The target is a type 1 periplasmic binding fold superfamily protein from Bacteroidota.

Target sequence: MRIPKMKVSMNNLMRSMLMLAAVFFFSQCDTEDPEPENEEELITTVTLTFSPAGDGEDVLFRVYDEDGDGPIEPVYTNGILEANTTYTVAVEVLNEEEGEDITEEILEEDEEHQFFFRTSNGLNLEFAYNDTDGDGNPIGLSTVFVTGEASEGTLTVTLRHEPNKEAEGVKSGDIANAGGETDVEAVFDVVIQ

Starting nanobody, numbered sequentially along the chain: QVQLVETGGGLVQPGGSLRLSCTASGFTFLLFAMNWVRQAPGKGLEWLSGITGGDDDTYYADSVKGRFTISRDNAKNTLYLQMNSLQPDDTAVYFCARDAGVDVVGDMDYWGQGTQVTVSS

The two are predicted to dock like this:
């Protein structure tokens, strides 16, 4: 029950303990080890699973980039969406090279991460966030999308690290004032029929 | 552009009832949680009630629970607040406001102009 969560901001205690564990590791190590701060996870795979309301097959959109942002070209799988349909969408983020589930790391640092979703002109696709971080602000690992009439275009999915979720428009999914750093960006071709 | 327009305010005697409406345009109404908020003279904003997008779960502040009922008609892009057993302390400007997402979180990004409700003999 989320009424009225804006009065009390609560972080997941387990997430706080993970951050403390990382600090403890650093403090317990001999000073010969490098600082663990600022190491970024390699992201190789972003998957969006569109699950229709009612009966129907899930539709997958996936990008795989073996070296992340290196010279190897990414490989895309682009699904086809049904017109005039409501979908629940889950985002999964992986480092398949190391077998790591980055989605869990994003959840553990949920206040520091937000996904943004941008459609090209003429694509009849709209969304709303369906999750909240420890402050009651969106994350974007769970969303609801609604398709309109048949159309085609692109869907840009952008993950920002340390966005300003209080900036104008950001809680509604407008990236313009978000700031922060881009962890990954994928551009999917979308067909709605 | 997102617009929210409240109607149905007015003067009512203590113990009476009113039904407020909020007509939405410029966005996909069914996707977003919607809220009612009021501001009494000389006071701050008070959240009253919310209804989720998608599955229409409802939530109420303790001050209005049992007297007020929130509902929505997604086919008409309209949010409602049925207010019963009104008392002078319910006198306020009543706003509808869109939540930023599907759930009732209280992070309202768009607001209507408000409608005045006055409860007086």
């Amino acid at each position: 029950m989320r009424i009225p969560k804006m009065k009390v901001s609560m972080n997941n205690l387990m997430r706080s303990m993970l951050m403390l564990a990382a600090v403890f590791f650093f403090s317990q190590c001999d000073t010969e080890d490098p600082e663990p701060e600022n190491e970024e996870e390699l992201i190789t795979t972003v998957t969006l699973t569109f699950s229709p309301a009612g009966d129907g097959e899930d539709v997958l959109f996936r990008v795989y980039d073996e070296d992340g942002d290196g010279p190897i070209e990414p490989v895309y799988t682009n699904g086809i969406l049904e017109a005039n349909t409501t979908y629940t969408v889950a985002v999964e983020v992986l480092n398949e090279e190391e077998g790591e589930d980055i989605t869990e790391e994003i959840l553990e640092e949920d206040e520091e991460h937000q996904f943004f979703f941008r459609t090209s002109n003429g694509l009849n696709l709209e969304f709303a966030y369906n999750d909240t971080d420890g402050d009651g602000n969106p994350i974007g690992l769970s969303t609801v999308f609604v398709t309109g009439e048949a159309s085609e275009g692109t869907l840009t999915v952008t993950l920002r690290h340390e966005p300003n979720k209080e900036a104008e428009g950001v809680k509604s999914g407008d990236i313009a004032n978000a700031g922060g750093e881009t962890d990954v960006e994928a551009v999917f071709d979308v067909v709605i029929q | 552009q997102v617009q929210l327009v409240e109607t149905g305010g007015g003067l009512v005697q203590p113990g009476g009832s009113l039904r407020l409406s909020c007509t939405a345009s410029g966005f996909t109404f069914l996707l977003f949680a919607m809220n009612w908020v009021r501001q009494a003279p000389g006071k701050g904003l008070e959240w009253l009630s919310g209804i989720t997008g998608g599955d229409d779960d409802t939530y109420y502040a303790d001050s209005v629970k049992g007297r007020f009922t929130i509902s929505r008609d997604n086919a008409k892009n309209t949010l409602y607040l049925q207010m019963n057993s009104l008392q002078p302390d319910d006198t306020a400007v009543y706003f509808c406001a869109r939540d930023a997402g599907v759930d009732v979180v209280g992070d309202m990004d768009y607001w209507g102009q408000g409608t005045q409700v006055t409860v007086s003999s």

Every structure and binding outcome here comes from computation, and none from measurement.

## Mutant 1: G54L/D107N

If G54L/D107N were made in the starting nanobody, our first reference, would it be worth keeping? Yes, predicted binding improves greatly, and this mutant becomes the reference.

In the binder's CDR2, Gly54 has no steady contact, whereas Leu54 lays a hydrophobic side chain against target Val144. In CDR3, Asn107 gives up the aspartate's salt bridge to target Lys171 but still rests on that lysine and adds a hydrogen bond to the backbone of target Gly136. The pose shifts: binder Thr28 gains a backbone hydrogen bond to target Glu126, and binder Asp103 loses its salt bridge to target Arg2. Neither substitution can be credited alone.

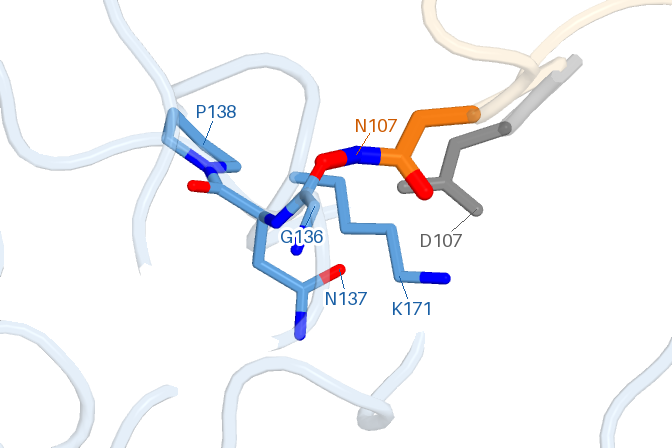
D107N is shown with the old side chain gray, the new one orange, and target Gly136, Asn137, Pro138 and Lys171 blue. Only one of the repeated predictions is pictured each time, with dashes for its possible hydrogen bonds; the description keeps to bonds found in a majority of the models.

## Mutant 2: T28H/G101F/G106E

A colleague thinks T28H/G101F/G106E binds more poorly than the reference; do the predictions agree? No, it is predicted to bind more strongly and becomes the new reference.

Binder Gly101 only grazes target Ala128 and Tyr129, while Phe101 lies against target Tyr129, Asp131, Thr132, Asn137 and Pro138. Binder His28 keeps the backbone hydrogen bond to target Glu126 and trades threonine's other hydrogen bond for packing on Glu126 and Val146. Binder position 106 has no steady contact before or after. In the shifted pose, binder Asn107 also hydrogen bonds to target Lys171. The phenyl ring's broad contact plausibly helps, though it is not tested separately.

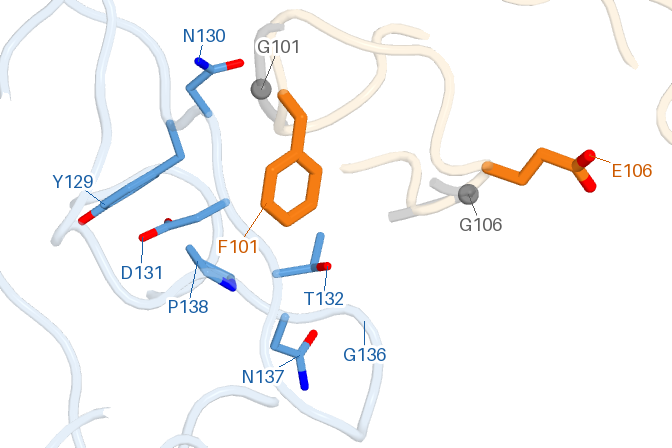
G101F and G106E are shown with target residues including Tyr129, Asp131, Thr132, Asn137 and Pro138.

## Mutant 3: A100F/D103E

Does A100F/D103E show enhanced affinity over the reference? No, predicted affinity is greatly diminished.

Binder Ala100 touches target Lys171, and Phe100 additionally reaches target Tyr129, Asn137 and Pro138. Binder Glu103 loses the aspartate's faint contact with target Asn130, and binder Val105 leaves target Thr132. The added ring may compete for a surface that binder Phe101 already covers.

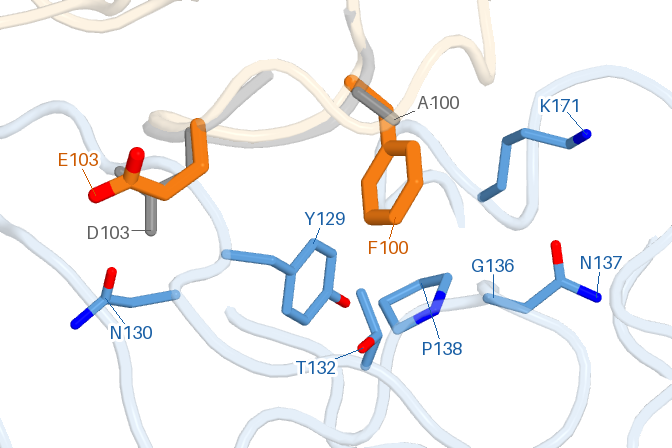
A100F and D103E are shown with target residues including Tyr129, Asn130, Asn137, Pro138 and Lys171.

## Mutant 4: V105S

Is V105S something you would regret ordering? Probably, since predicted binding gets worse.

Binder Val105 sits against target Thr132, but the smaller, polar serine finds no steady partner. Binder Asn107 also loses a hydrogen bond to target Asn137. Valine's methyl groups likely supply nonpolar packing that steadies this stretch of CDR3.

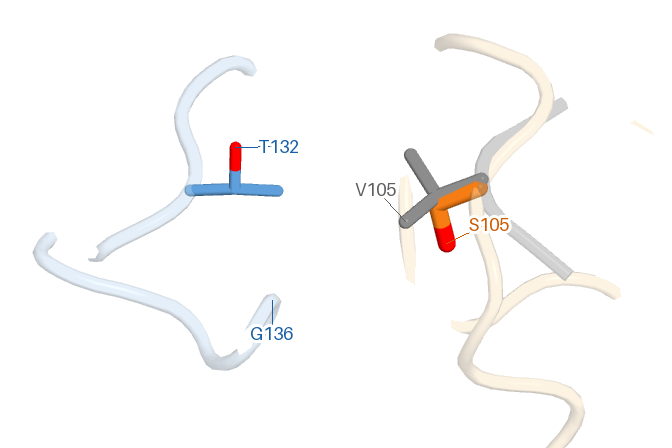
V105S is shown with target Thr132 and Gly136.

## Mutant 5: R98Y/V102W/N107W

Does R98Y/V102W/N107W disrupt association with the target? Yes, modelled association is severely disrupted.

In the reference, binder Arg98 only brushes target Ser172. Binder Val102 contacts target Ala128, Asn130 and Val144 and pairs backbones with Tyr129, while binder Asn107 hydrogen bonds to target Gly136, Asn137 and Lys171. The mutant cannot be placed reliably, so its contacts are unknown. Two tryptophans may simply be too bulky here.

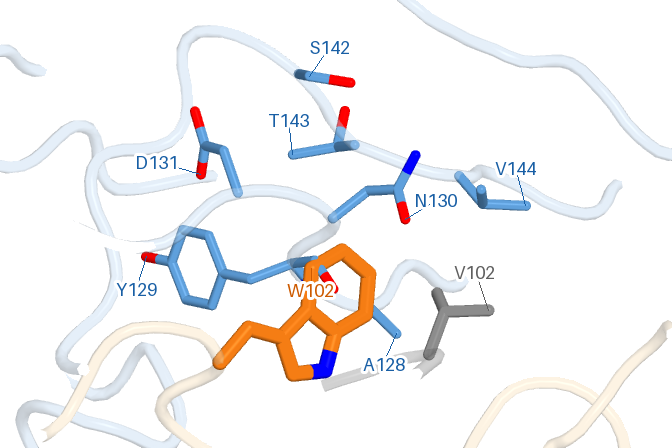
V102W is overlaid on the reference pose, with target residues including Ala128, Tyr129, Asn130 and Val144.

## Mutant 6: L31Q

Would L31Q be worth adopting for binding purposes? No, predicted binding declines sharply.

Leu31, in the binder's CDR1, nestles among target Glu126, Phe127, Val144 and Val146. With glutamine, no dependable pose emerges. A polar amide is probably a poor match for this largely hydrophobic strand surface, where it would have to shed water with little in return.

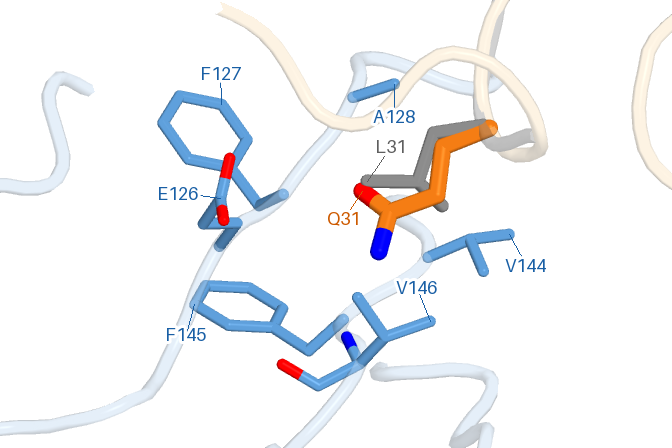
L31Q is overlaid on the reference pose, with target residues including Glu126, Phe127, Val144 and Val146.

## Mutant 7: F32N

Is it true, as a colleague suspects, that F32N binds more poorly than the reference? Yes, it is predicted to bind more weakly.

Binder Phe32 rests on target Ala128, which the shorter Asn32 scarcely reaches. An alanine side chain offers only a methyl group, so a ring that covers it likely suits it better than a small amide does.

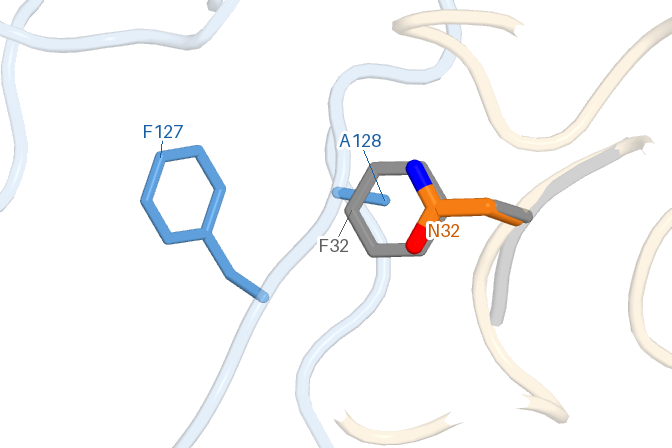
F32N is shown with target Phe127 and Ala128.

## Mutant 8: L31V/F101G

Does L31V/F101G have higher affinity than the reference? No, computed affinity is diminished.

Of the leucine's partners, binder Val31 retains only target Val144. Binder Gly101 gives up the ring's contacts and merely skims target Ala128 and Tyr129. The pose shifts, bringing new contacts such as a salt bridge from binder Arg98 to target Glu126, while binder His28, Leu54 and Val102 each lose some packing. Both substitutions remove nonpolar surface, so either or both could explain the decline.

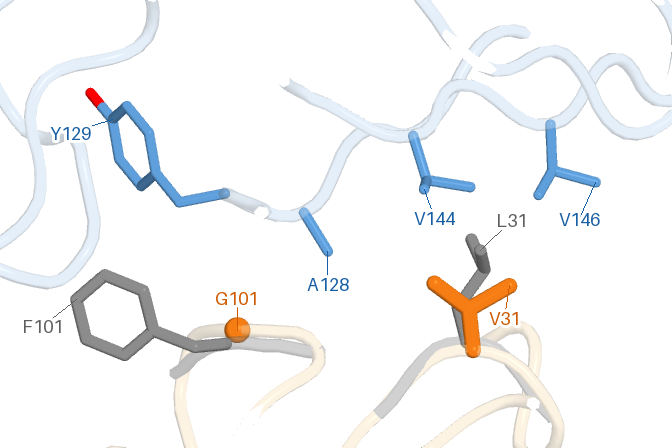
L31V and F101G are shown with target Ala128, Tyr129, Val144 and Val146, with the reference binder overlaid on the new pose.

## Mutant 9: V105A

Would you regret ordering V105A, as far as binding goes? Probably, as binding is expected to worsen.

Binder Ala105 hardly reaches target Thr132, and in the shifted pose binder His28 stops packing against target Glu126. Alanine is nonpolar yet falls short as serine does, which suggests that this position needs valine's bulk.

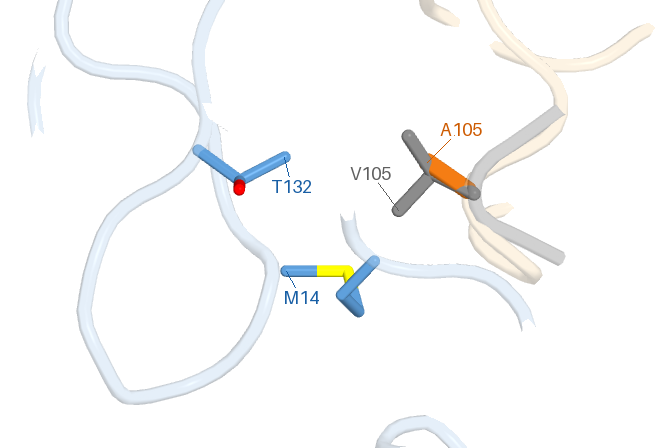
V105A is shown with target Met14 and Thr132, with the reference binder overlaid on the new pose.

## Mutant 10: D103L

Does D103L interfere with the binder's association with the target? Yes, predicted association weakens.

Binder Asp103 makes only glancing contact with target Asn130, whereas Leu103 packs against it and adds a backbone hydrogen bond. As the pose moves, binder Phe101 and Glu106 reach target Gly136, but binder Val105 leaves target Thr132. That loss may matter, but with so much gained, the contacts do not clearly explain the result.

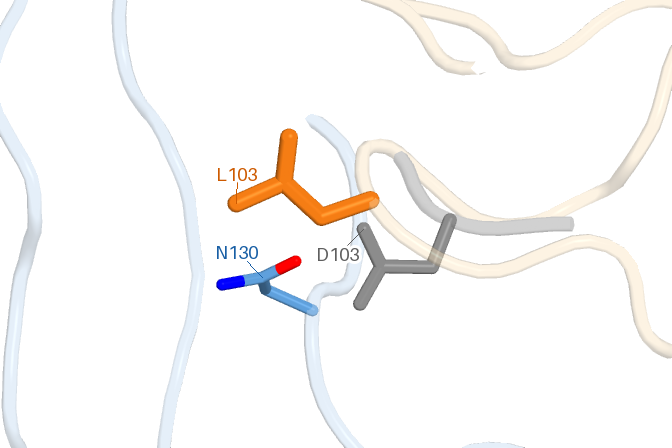
D103L is shown with target Asn130, with the reference binder overlaid on the new pose.

## Mutant 11: F101E/N107S

If F101E/N107S were adopted, would it be worth keeping? No, modelled binding falls steeply.

No trustworthy pose is found, so any explanation rests on the reference. Binder Glu101 would replace a well-packed ring with a negative charge near target Asp131. Binder Ser107 may be too short to reproduce asparagine's hydrogen bonds to target Gly136, Asn137 and Lys171.

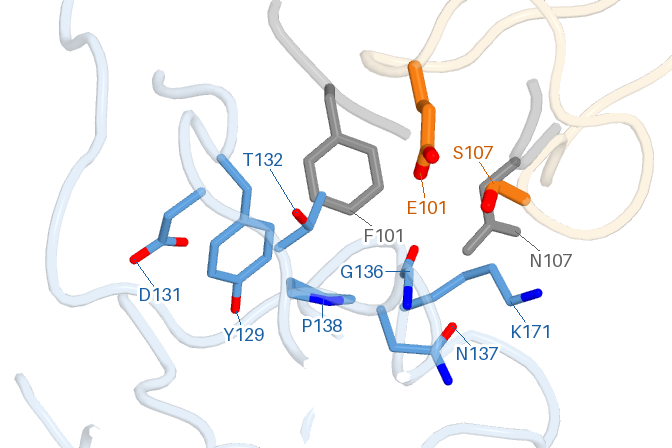
F101E and N107S are overlaid on the reference pose, with target residues including Tyr129, Asp131, Gly136, Asn137 and Lys171.

## Mutant 12: F27G/F32Y

A colleague expects F27G/F32Y to bind more poorly than the reference; is that borne out? Yes, predicted binding is far weaker.

Binder position 27 only grazes target Glu126 with either residue. Binder Tyr32 stays on target Ala128 and adds hydrogen bonds to target Glu126 and the Phe127 backbone. However, the pose shifts, and binder Val102, Val105 and Asn107 lose their respective interactions with target Ala128, Thr132 and Asn137. Glycine may loosen CDR1, or tyrosine may draw the binder out of position; the two effects cannot be separated here.

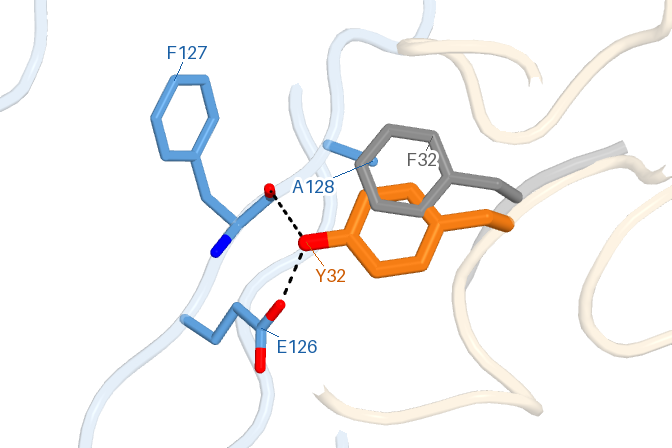
F32Y is shown with target Glu126, Phe127 and Ala128.

## Mutant 13: H28N/D103N/N107D

Does H28N/D103N/N107D enhance affinity over the reference? No, predicted affinity is much lower.

Binder Asn28 keeps only faint contact with target Glu126 and Val146, losing the backbone hydrogen bond, and binder position 103 still just brushes target Asn130. Binder Asp107 restores the salt bridge to target Lys171 but forfeits the hydrogen bonds to Gly136 and Asn137. In the altered pose, binder Glu106 meets target Gly136 and binder Val105 leaves target Thr132. The charge pair apparently cannot offset the combined losses.

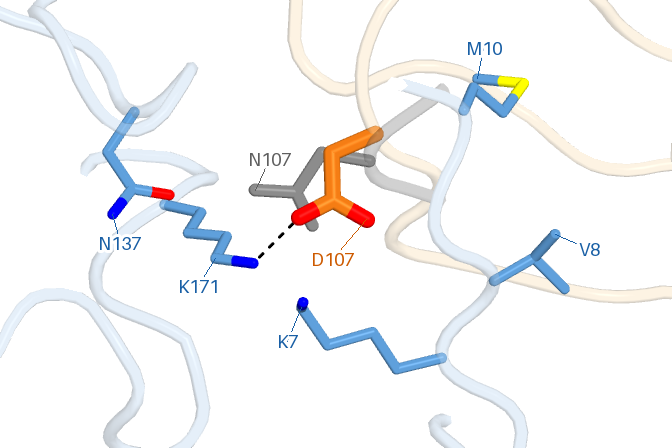
N107D is shown with target residues including Asn137 and Lys171, with the reference binder overlaid on the new pose.

## Mutant 14: A100P

Is A100P an order you would regret? No, it improves predicted binding and becomes the reference.

Binder Pro100 keeps alanine's contact with target Lys171 and gains a backbone-to-backbone hydrogen bond with target Tyr129. The pose adjusts, so binder Val105 also touches target Gly136, while binder Val102 leaves target Ala128. Proline restricts the backbone and may hold CDR3 in a shape that presents its carbonyl to the target strand.

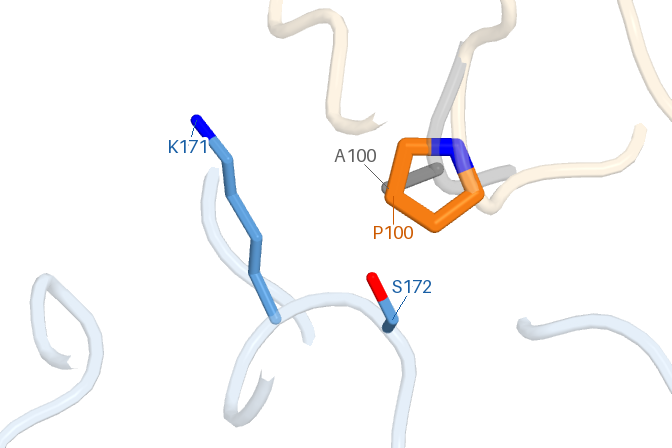
A100P is shown with target Lys171 and Ser172, with the previous reference binder overlaid on the new pose.

## Mutant 15: M108Y/D109Y

Does M108Y/D109Y disrupt association with the target? Yes, computed association suffers badly.

In the reference, binder Met108 scarcely touches target Lys171, while binder Asp109 lies against that lysine and hydrogen bonds to target Ser172. The mutant's placement is too uncertain to assign contacts. Two large rings may distort the base of CDR3, and losing an acid beside the lysine may add to the cost.

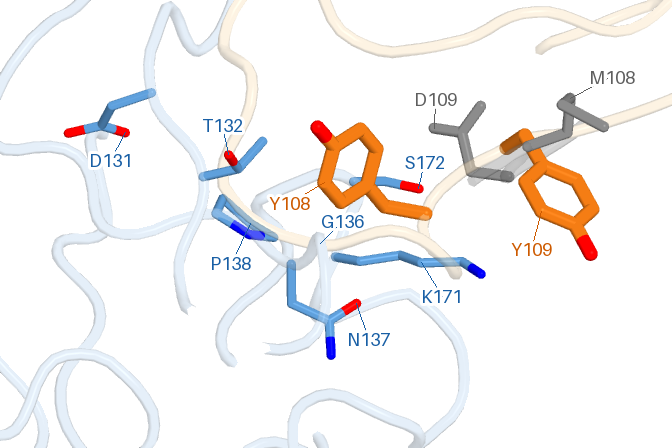
M108Y and D109Y are overlaid on the reference pose, with target residues including Asn137, Lys171 and Ser172.

## What the predictions favor

The highest-ranked design is mutant 14, which carries T28H/G54L/A100P/G101F/G106E/D107N. It has a confidently modelled interface and is predicted to bind far better than the starting nanobody.

Its sequence: QVQLVETGGGLVQPGGSLRLSCTASGFHFLLFAMNWVRQAPGKGLEWLSGITGLDDDTYYADSVKGRFTISRDNAKNTLYLQMNSLQPDDTAVYFCARDPFVDVVENMDYWGQGTQVTVSS

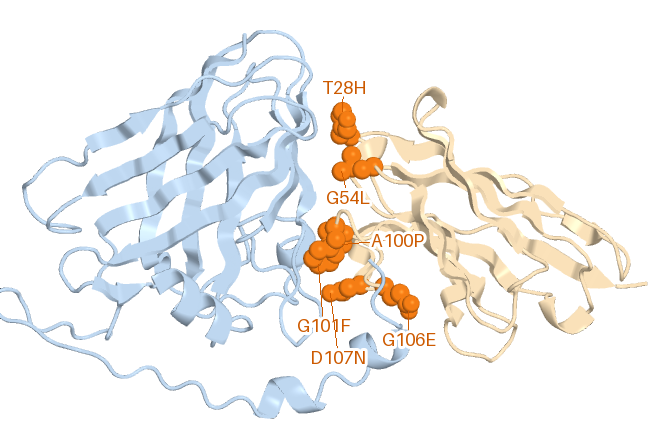
The final complex is shown with the target pale blue, the binder pale orange, and side chains that differ from the start as orange spheres.

On the target strands bearing Phe127, Ala128, Val144 and Val146, the predictions favor hydrophobic cover from binder Leu31 and Phe32. Binder Leu54 and His28 extend that cover to target Val144 and Glu126, though neither is tested alone.

In CDR3, single substitutions support proline at binder position 100 and valine at 105, the latter against target Thr132. They also favor aspartate over leucine at 103, for unclear reasons. Combined substitutions suggest an aromatic ring at binder position 101 against the target loop, a compact valine at 102 pairing backbones with target Tyr129, a neutral hydrogen-bonding amide at 107, and aspartate at 109 beside target Lys171 and Ser172.

The predictions argue against shrinking the binder's hydrophobic contact residues or making them polar, and against the combinations that crowd further large rings into CDR3. They also disfavor new contacts that come at the price of separating binder Val105 from target Thr132.